Student: The target is UPF0235 protein HS1_000562 from Thermodesulfobacteriota: MPLQEAKKGVVIKVKVQPKAQQDEILGIKGGRLRLRVKAPPQNGKANQACISLLAKIMGITKKEIKLISGAKAREKMFFIQNMKLDDLKEKLGIP

The starting nanobody, numbered sequentially, is: QVQLQESGGGLVQAGGSLRLSCAASGNEALLNVMGWYRQAPGKEREFVAAISIVLITKYADSVKGRFTISRDNAKNTVYLQMNSLKPEDTAVYYCASAKGRYWGQGTQVTVSS

A model of the two together, with the target as the first chain:
Amino acid sequence: MPLQEAKKGVVIKVKVQPKAQQDEILGIKGGRLRLRVKAPPQNGKANQACISLLAKIMGITKKEIKLISGAKAREKMFFIQNMKLDDLKEKLGIP
Amino acid sequence: QVQLQESGGGLVQAGGSLRLSCAASGNEALLNVMGWYRQAPGKEREFVAAISIVLITKYADSVKGRFTISRDNAKNTVYLQMNSLKPEDTAVYYCASAKGRYWGQGTQVTVSS
């Protein structure tokens, strides 16, 4: 389960493959949402691509999403501000 | 706010297979849960299968084990692989998003005995 309720929002755990051909959601594996992004891993570019992809599928702005761990790692955690866990489950089709 | 275009329907003998495709565009936040419904003449439209953006699937009991839903998130395209087709699978198949709020125009599937 990649989602965890937190104070005033939800934490989402991801694992990222950078330098892919497309930005894409690959499903859930090992308790993490699997992403791939075109952006390279350097200089925070992959992190920004993840934020853009998450914002797009959730229908929210990028500034509502904060990277909270894994800035230089493939396994990352993002905080989604002002989001209820059940609402995010519904948005992503998670039972 | 979304556009859904089905393809891949046709005439097939019982026991045969078809693969339906649904190309989707528009507001991507409305495409997170996509699926297929079908309607036979004189019957109510019924649920067939759904798949979420995170690839979680659900099937109607009548198609479990015979049909497989999948999606390519990079292309916003959903597929329905239909195997071991039966005459009772004959229907217009509709691609749907947002739990049936948006529909395509449908594609005819006819299964002859």

All structures and binding outcomes here are predictions, with no measurements behind them.

In the binder, Glu28 forms a salt bridge with target Lys56, and Lys99 grazes target Glu90. Does E28Q/K99F reduce affinity?

Tutor: No, it raises predicted affinity, and this design becomes the parent, the basis for further mutations. Gln28 lies against target Lys56 and Ile57, while Phe99 rests on target Glu90. The added packing may outweigh the lost salt bridge, though neither mutation can be credited alone.

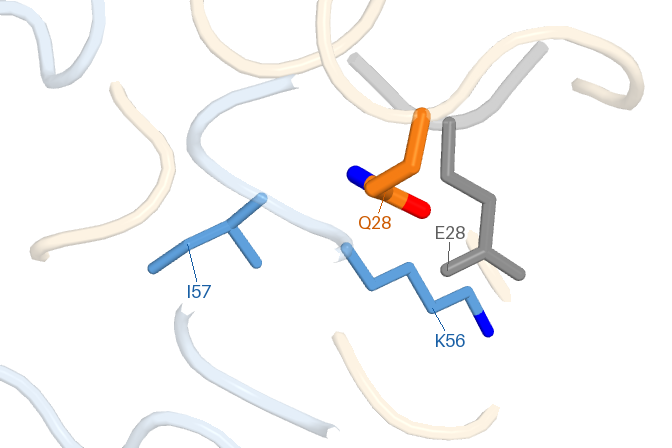
E28Q beside target Lys56 and Ile57, with the old side chain gray, the new one orange and target residues blue. The close-ups each come from a single predicted structure, whose polar contacts are dashed; the description keeps to bonds found in a majority of the models.

Student: In the binder's CDR2 loop, Ile53 contacts target Ile25 and Leu92, Leu55 skims target Leu26 and Gly27, and Ile56 meets target Ile94 and Pro95. Would I53F/L55F/I56L hold on more firmly?

Tutor: No, far less firmly, by prediction. No reliable bound arrangement emerges, so the new contacts are unknown. Two added rings may be too bulky for this surface.

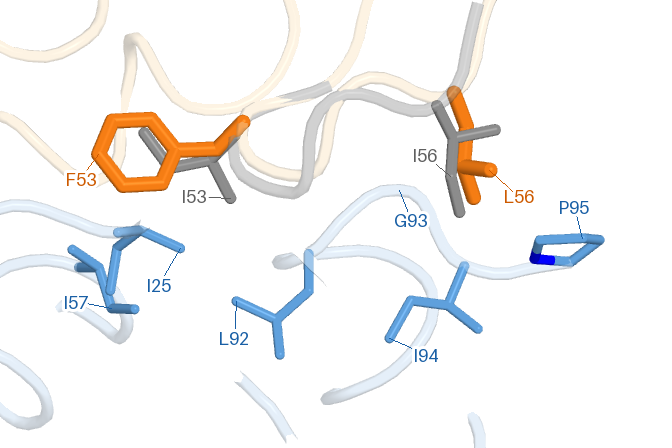
I56L and I53F near target Ile25, Leu92, Ile94 and Pro95.

Student: Binder Asn32 hydrogen-bonds to the target backbone at Ile57 and Lys91, and Val33 brushes target Glu90 and Gly93. Is N32D/V33Y harmful or helpful?

Tutor: Very harmful in the model, which cannot place the binder with confidence. Aspartate lacks asparagine's side-chain hydrogen-bond donor, so it may suit backbone carbonyls poorly. The large tyrosine could also interfere.

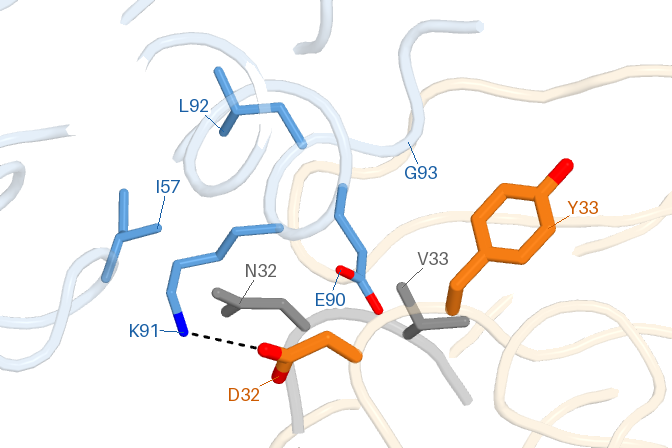
N32D and V33Y near target Ile57, Glu90, Lys91 and Gly93.

Student: Binder Val54 sits among target Ile28, Leu33 and Ile94, with Gln28 on target Lys56 and Ile57, and Phe99 on target Glu90. Is Q28D/V54F/F99K an improvement?

Tutor: No, a large predicted regression, with no trustworthy pose. Phenylalanine may overfill the hydrophobic spot that valine occupies, but the other mutations could share the blame.

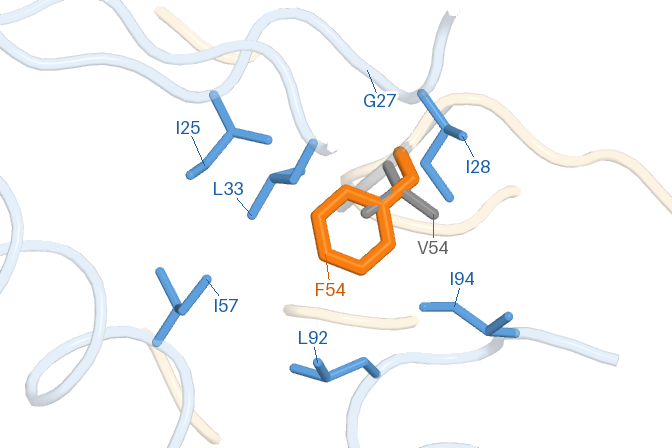
V54F among target Ile25, Ile28, Leu33 and Ile94.

Student: N32T/F99E changes the binder's link to the backbone of target Ile57 and Lys91, and its ring on target Glu90. Would you expect that to help engagement?

Tutor: No, predicted engagement seems unaffected, and the parent stays. Thr32 keeps the bond to target Lys91 and leans on Ile57, so it may be a fair substitute. Glu99 puts a negative charge near target Glu90 without an overall penalty, suggesting that this binder position is tolerant.

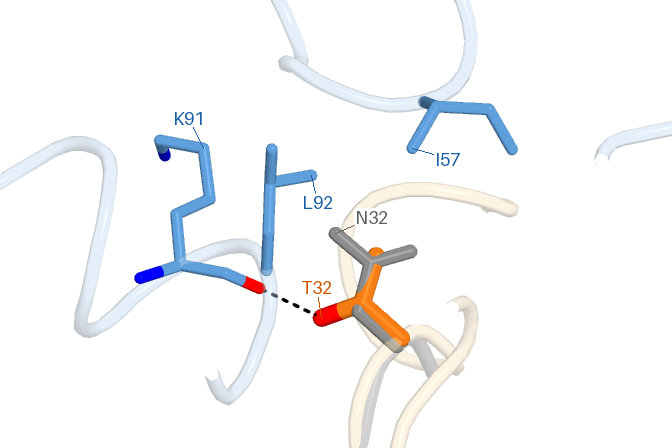
N32T beside target Ile57, Lys91 and Leu92.

Student: Binder Ala29 lightly touches the target from Lys56 to Gly59, and Ser52 sits against target Gly93. What affinity change is expected for A29L/S52G?

Tutor: A predicted decrease. Leu29 reaches target Met58, Gly59 and Lys91, but Gly52 only grazes target Leu92, and packing on target Glu24 shifts from binder Asn73 to Ala74. Glycine may loosen the loop, or leucine may nudge the binder out of position.

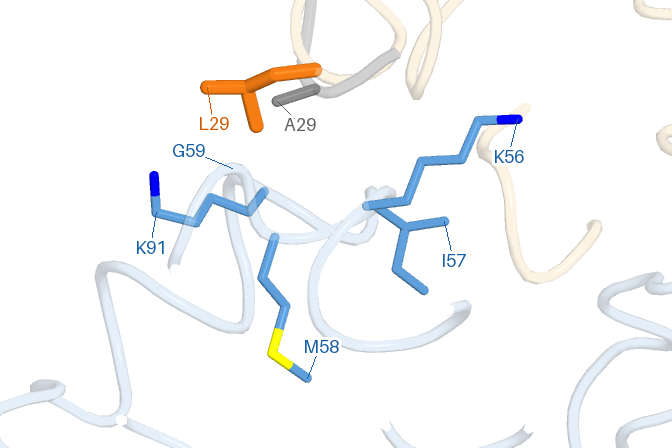
A29L near target Met58, Gly59 and Lys91.

Student: I53T/L55F/F99S replaces the side chains on target Ile25 and Leu92, beside Leu26 and Gly27, and on Glu90, respectively. Does it reduce affinity?

Tutor: Yes, predicted affinity falls sharply, and the binder's placement is uncertain. Polar threonine is plausibly a poor partner for two hydrophobic residues, though its effect isn't isolated.

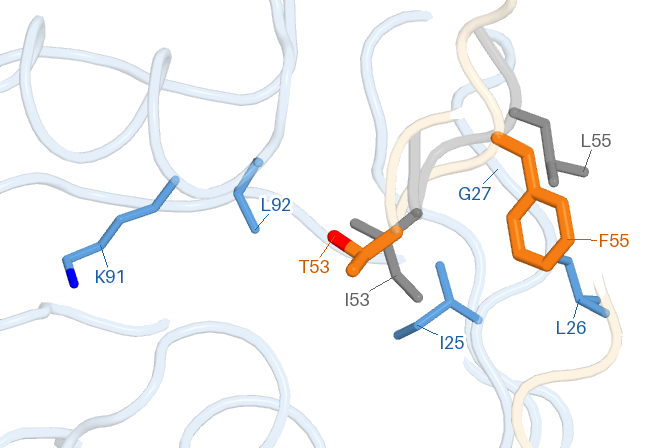
L55F and I53T near target Ile25, Leu26, Gly27 and Leu92.

Student: Binder Leu55 skims target Leu26 and Gly27, Phe99 rests on target Glu90, and Gly100 has no lasting contact. Would L55R/F99K/G100N hold on more firmly?

Tutor: Yes, more firmly in the prediction, and it becomes the parent. Arg55 forms a salt bridge with target Glu24, lies along Leu26 and hydrogen-bonds to its backbone. The restored Lys99 pairs with target Glu90, binder Val54 trades target Leu33 for Gly27, and binder Asn100 makes no steady contact. Matching two acidic residues with positive charges probably helps, although the contributions can't be separated.

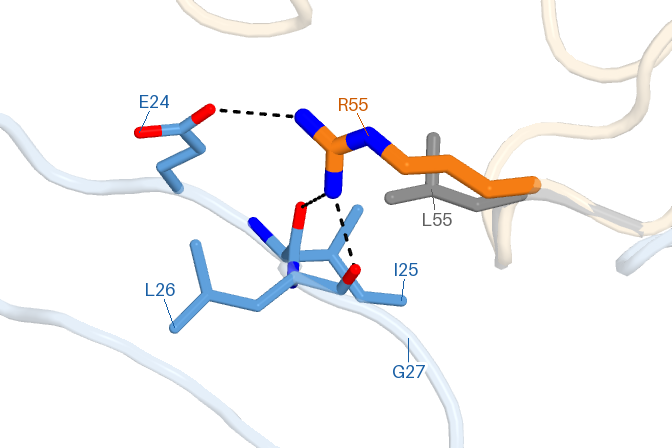
L55R beside target Glu24, Ile25, Leu26 and Gly27.

Student: I53V/R55Q shortens the side chain on target Ile25 and Leu92 and removes the charge paired with target Glu24. Is that harmful or helpful?

Tutor: Neither; it is predicted to be roughly neutral, so the parent stays. Val53 contacts target Ile57 and Leu92, while Gln55 merely brushes target Leu26 and Gly27. The contacts don't explain why losing arginine's bonds costs so little. Either valine compensates or those bonds are dispensable.

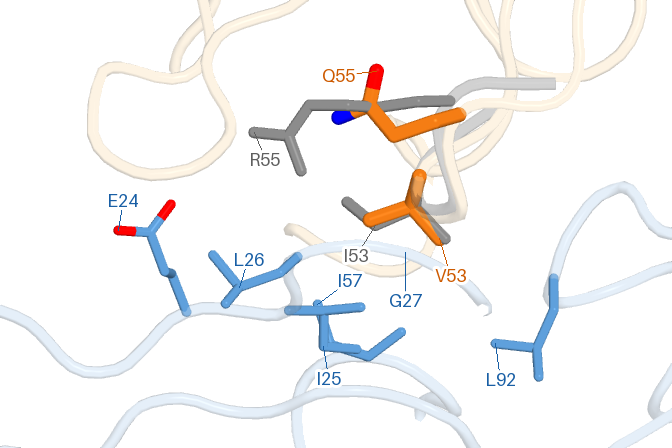
R55Q and I53V near target Glu24, Leu26, Ile57 and Leu92.

Student: Binder Ser52 meets target Gly93, Val54 nestles among target Ile25, Gly27, Ile28 and Ile94, and Arg55 holds target Glu24 and Leu26. Does S52K/V54Y/R55K improve binding?

Tutor: No, the computed result is a severe regression, without a dependable bound structure. Lysine preserves the charge at binder position 55, so crowding from the larger residues at 52 and 54 seems the likelier cause.

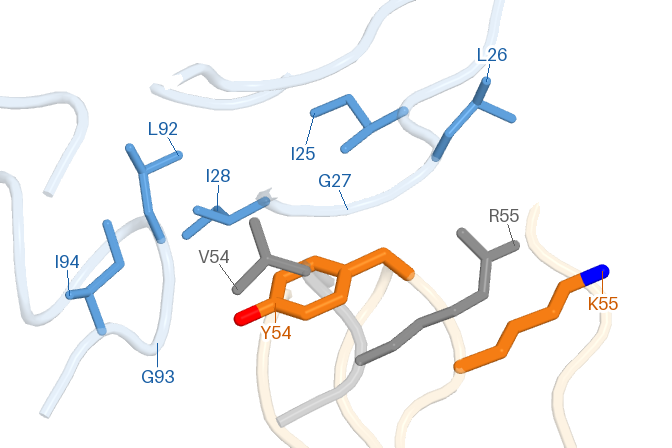
V54Y and R55K near target Ile25, Leu26, Gly27, Ile28 and Ile94.

Student: N32D/I53V/R55Y alters the backbone bonds to target Ile57 and Lys91, the packing on Ile25 and Leu92, and the bridge to Glu24. Should it help the binder engage?

Tutor: No, it is expected to hinder engagement greatly. Asp32 has no stable contact, Val53 only grazes the target, and Tyr55 rests on target Leu26 without arginine's bonds. Binder Gln28 also loses its packing. Valine was tolerated alongside Gln55, which points toward aspartate or tyrosine, and both designs with Asp32 fare badly.

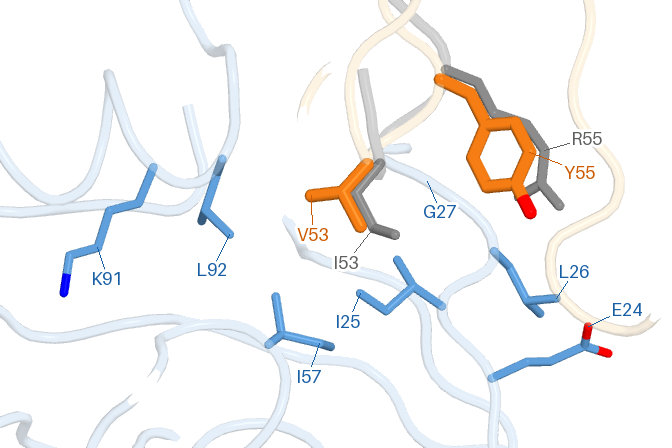
R55Y and I53V near target Glu24, Ile25, Leu26 and Leu92.

Student: Binder Gln28 lies on target Lys56 and Ile57, Arg55 bonds to target Glu24 and Leu26, and Ala98 has no steady partner. What is the expected affinity change for Q28E/R55G/A98G?

Tutor: A large predicted decrease. Glu28 regains the salt bridge to target Lys56 but leaves Ile57, and neither glycine keeps hold of the target. Beyond the lost contacts, two glycines may make the binder's loops too flexible.

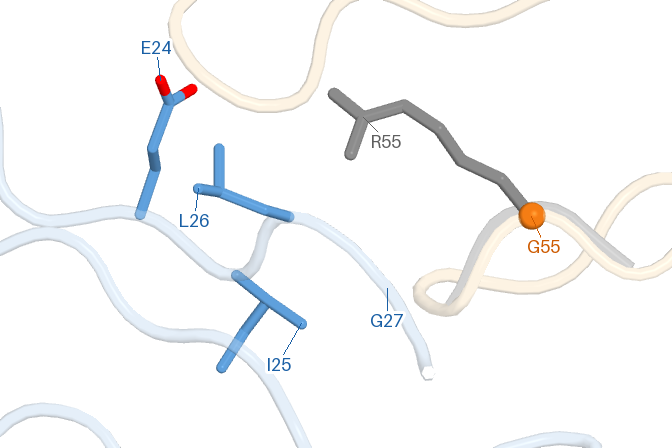
R55G beside target Glu24, Ile25, Leu26 and Gly27.

Student: Binder Ser52 sits on target Gly93, and Ile53 on target Ile25 and Leu92. Does S52F/I53L reduce affinity?

Tutor: Yes, modelled affinity drops steeply. Phe52 covers target Gly93 and Pro95, and Leu53 touches target Ile25 and Ile57. Meanwhile, binder Arg55 loses its bridge to target Glu24, and binder Ile56 comes off target Ile94. The new shapes may displace the loop at their neighbors' expense.

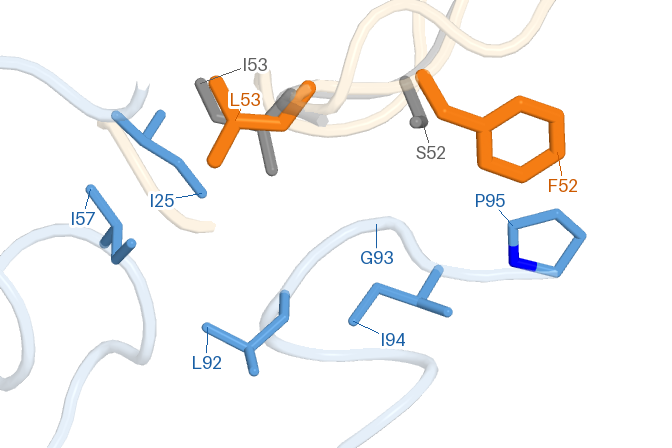
I53L and S52F near target Ile25, Ile57, Gly93 and Pro95.

Student: S52L/R55F/K99R replaces the serine on target Gly93 and the partners of target Glu24 and Glu90. Would the binder hold on more firmly?

Tutor: No, much less firmly according to the model, which settles on no convincing pose. Arg99 keeps a positive charge, but Phe55 cannot form a salt bridge, and Leu52 may be too large to sit against the target backbone.

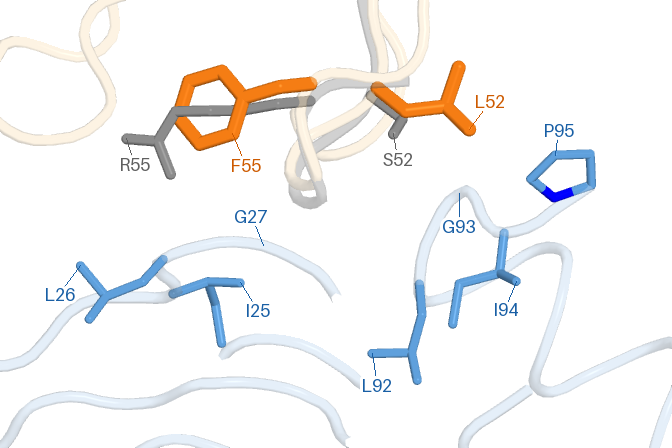
R55F and S52L near target Leu26, Gly27, Leu92 and Gly93.

Student: Binder Gln28 contacts target Lys56 and Ile57, while binder Ile56 contacts target Ile94 and Pro95. Is Q28E/I56L harmful or helpful?

Tutor: Harmful, by prediction. Glu28 pairs with target Lys56 but gives up Ile57, and Leu56 retains only target Pro95. Leucine branches farther from the backbone than isoleucine, which may fit this patch less well despite its equal size.

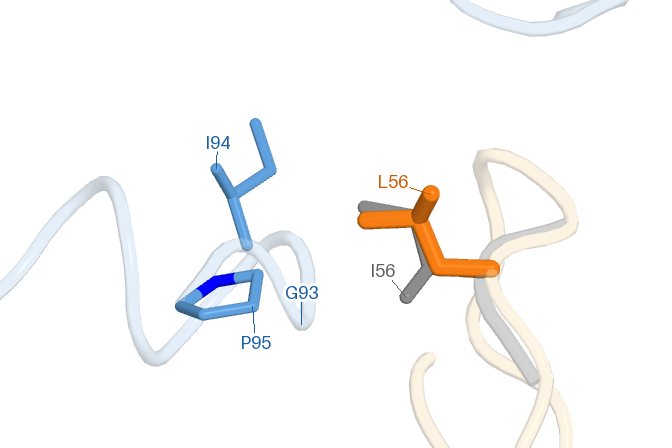
I56L beside target Gly93, Ile94 and Pro95.

Student: Q28R/R55L swaps out the glutamine on target Lys56 and Ile57 and the arginine on target Glu24 and Leu26. Is that an improvement?

Tutor: No, a predicted regression. Arg28 makes only glancing contact with target Leu53, Lys56 and Ile57, perhaps repelled by the lysine. Leu55 rests on target Gly27 but cannot supply arginine's polar bonds. Either loss could matter.

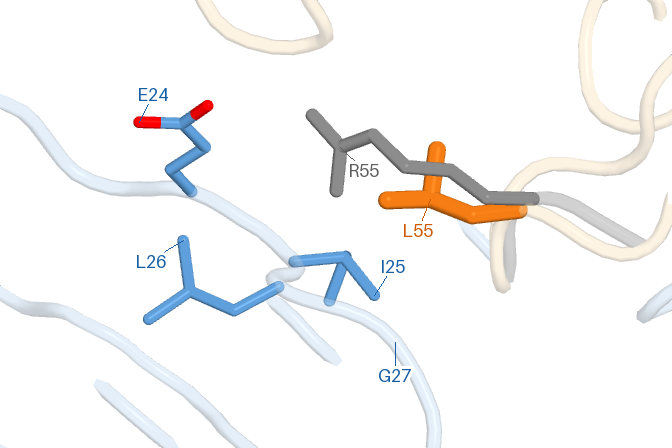
R55L beside target Glu24, Ile25, Leu26 and Gly27.

Student: Binder Arg55 engages target Glu24 and Leu26, and Ile56 covers target Ile94 and Pro95. Would you expect R55L/I56L to help?

Tutor: No, it is predicted to hinder binding. Leu55 just skims target Leu26 and Gly27, and Leu56 hardly reaches target Gly93, Ile94 and Pro95. Both patches loosen, suggesting that hydrophobicity alone is not enough here.

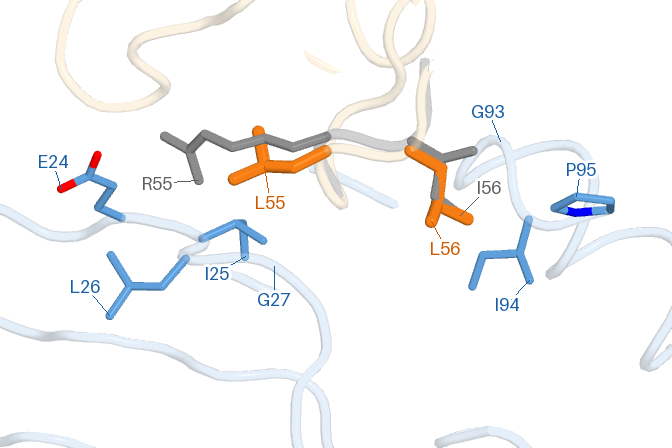
R55L and I56L near target Glu24, Leu26, Ile94 and Pro95.

Student: Binder Ala29 brushes target Lys56 through Gly59, Asn32 bonds to target Ile57 and Lys91, and Ile53 meets target Ile25 and Leu92. What affinity change do you expect from A29I/N32Q/I53Y?

Tutor: A large computed decrease, with the complex too uncertain to read contacts from. All three side chains grow. Glutamine may overshoot the backbone that asparagine reaches, and tyrosine may crowd the hydrophobic patch.

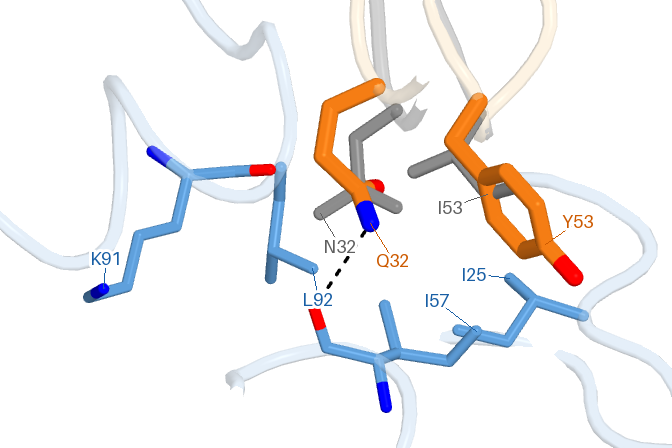
I53Y and N32Q near target Ile25, Ile57, Lys91 and Leu92.

Student: Binder Ser52 rests against target Gly93, and Arg55 bonds to target Glu24 and Leu26. Does S52V/R55F reduce affinity?

Tutor: Yes, predicted affinity falls a long way, and no reliable pose appears. Even valine may be too bulky at binder position 52. However, every design with an aromatic residue at 55 also does badly, so the cause remains ambiguous.

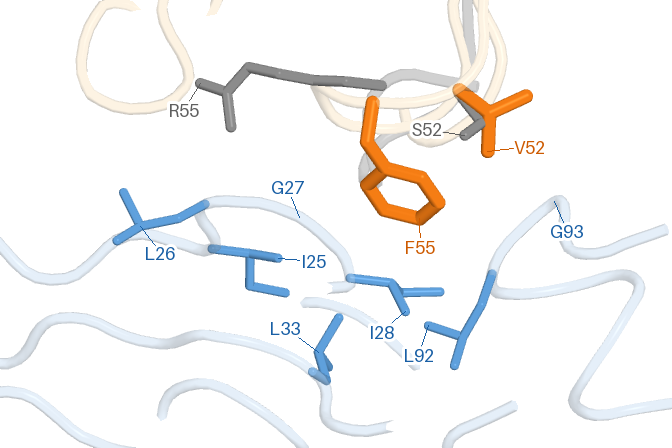
R55F and S52V near target Leu26, Gly27, Leu92 and Gly93.

Student: Which design is best overall?

Tutor: The parent produced by L55R/F99K/G100N. It differs from the start by E28Q/L55R/G100N, since position 99 returns to lysine. Its predicted binding is far better than the starting design's, and its interface is modelled with confidence.

Its sequence is: QVQLQESGGGLVQAGGSLRLSCAASGNQALLNVMGWYRQAPGKEREFVAAISIVRITKYADSVKGRFTISRDNAKNTVYLQMNSLKPEDTAVYYCASAKNRYWGQGTQVTVSS

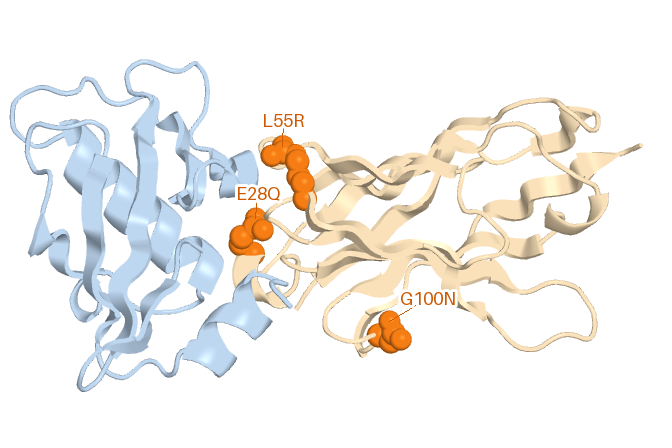
The whole final complex, with the target pale blue, the binder pale orange and side chains that differ from the start as orange spheres.

Student: What does this target want from a binder?

Tutor: The predictions favor a compact hydrophobic core in CDR2: Ile53 on target Ile25 and Leu92, Val54 among target Ile25, Gly27, Ile28 and Ile94, and Ile56 on target Ile94 and Pro95. Valine appears acceptable at binder position 53. Next to it they favor a small serine at 52, against target Gly93.

Around that core, they favor neutral polar residues in CDR1: Gln28 along target Lys56 and Ile57, and Asn32, or perhaps threonine, bonding to the target backbone. The binder's framework adds a bond from Asn73 to the backbone of target Ile25. Arg55 and Lys99 complement target Glu24 and Glu90, although the neutral designs suggest that neither charge pair is indispensable.

The predictions disfavor designs with aromatic rings at binder positions 52 through 55, replacements for Ser52, aspartate at 32, leucine at 56 or a charge at 28. Those mutations always come with others, so each is a warning sign whose individual cost is unknown.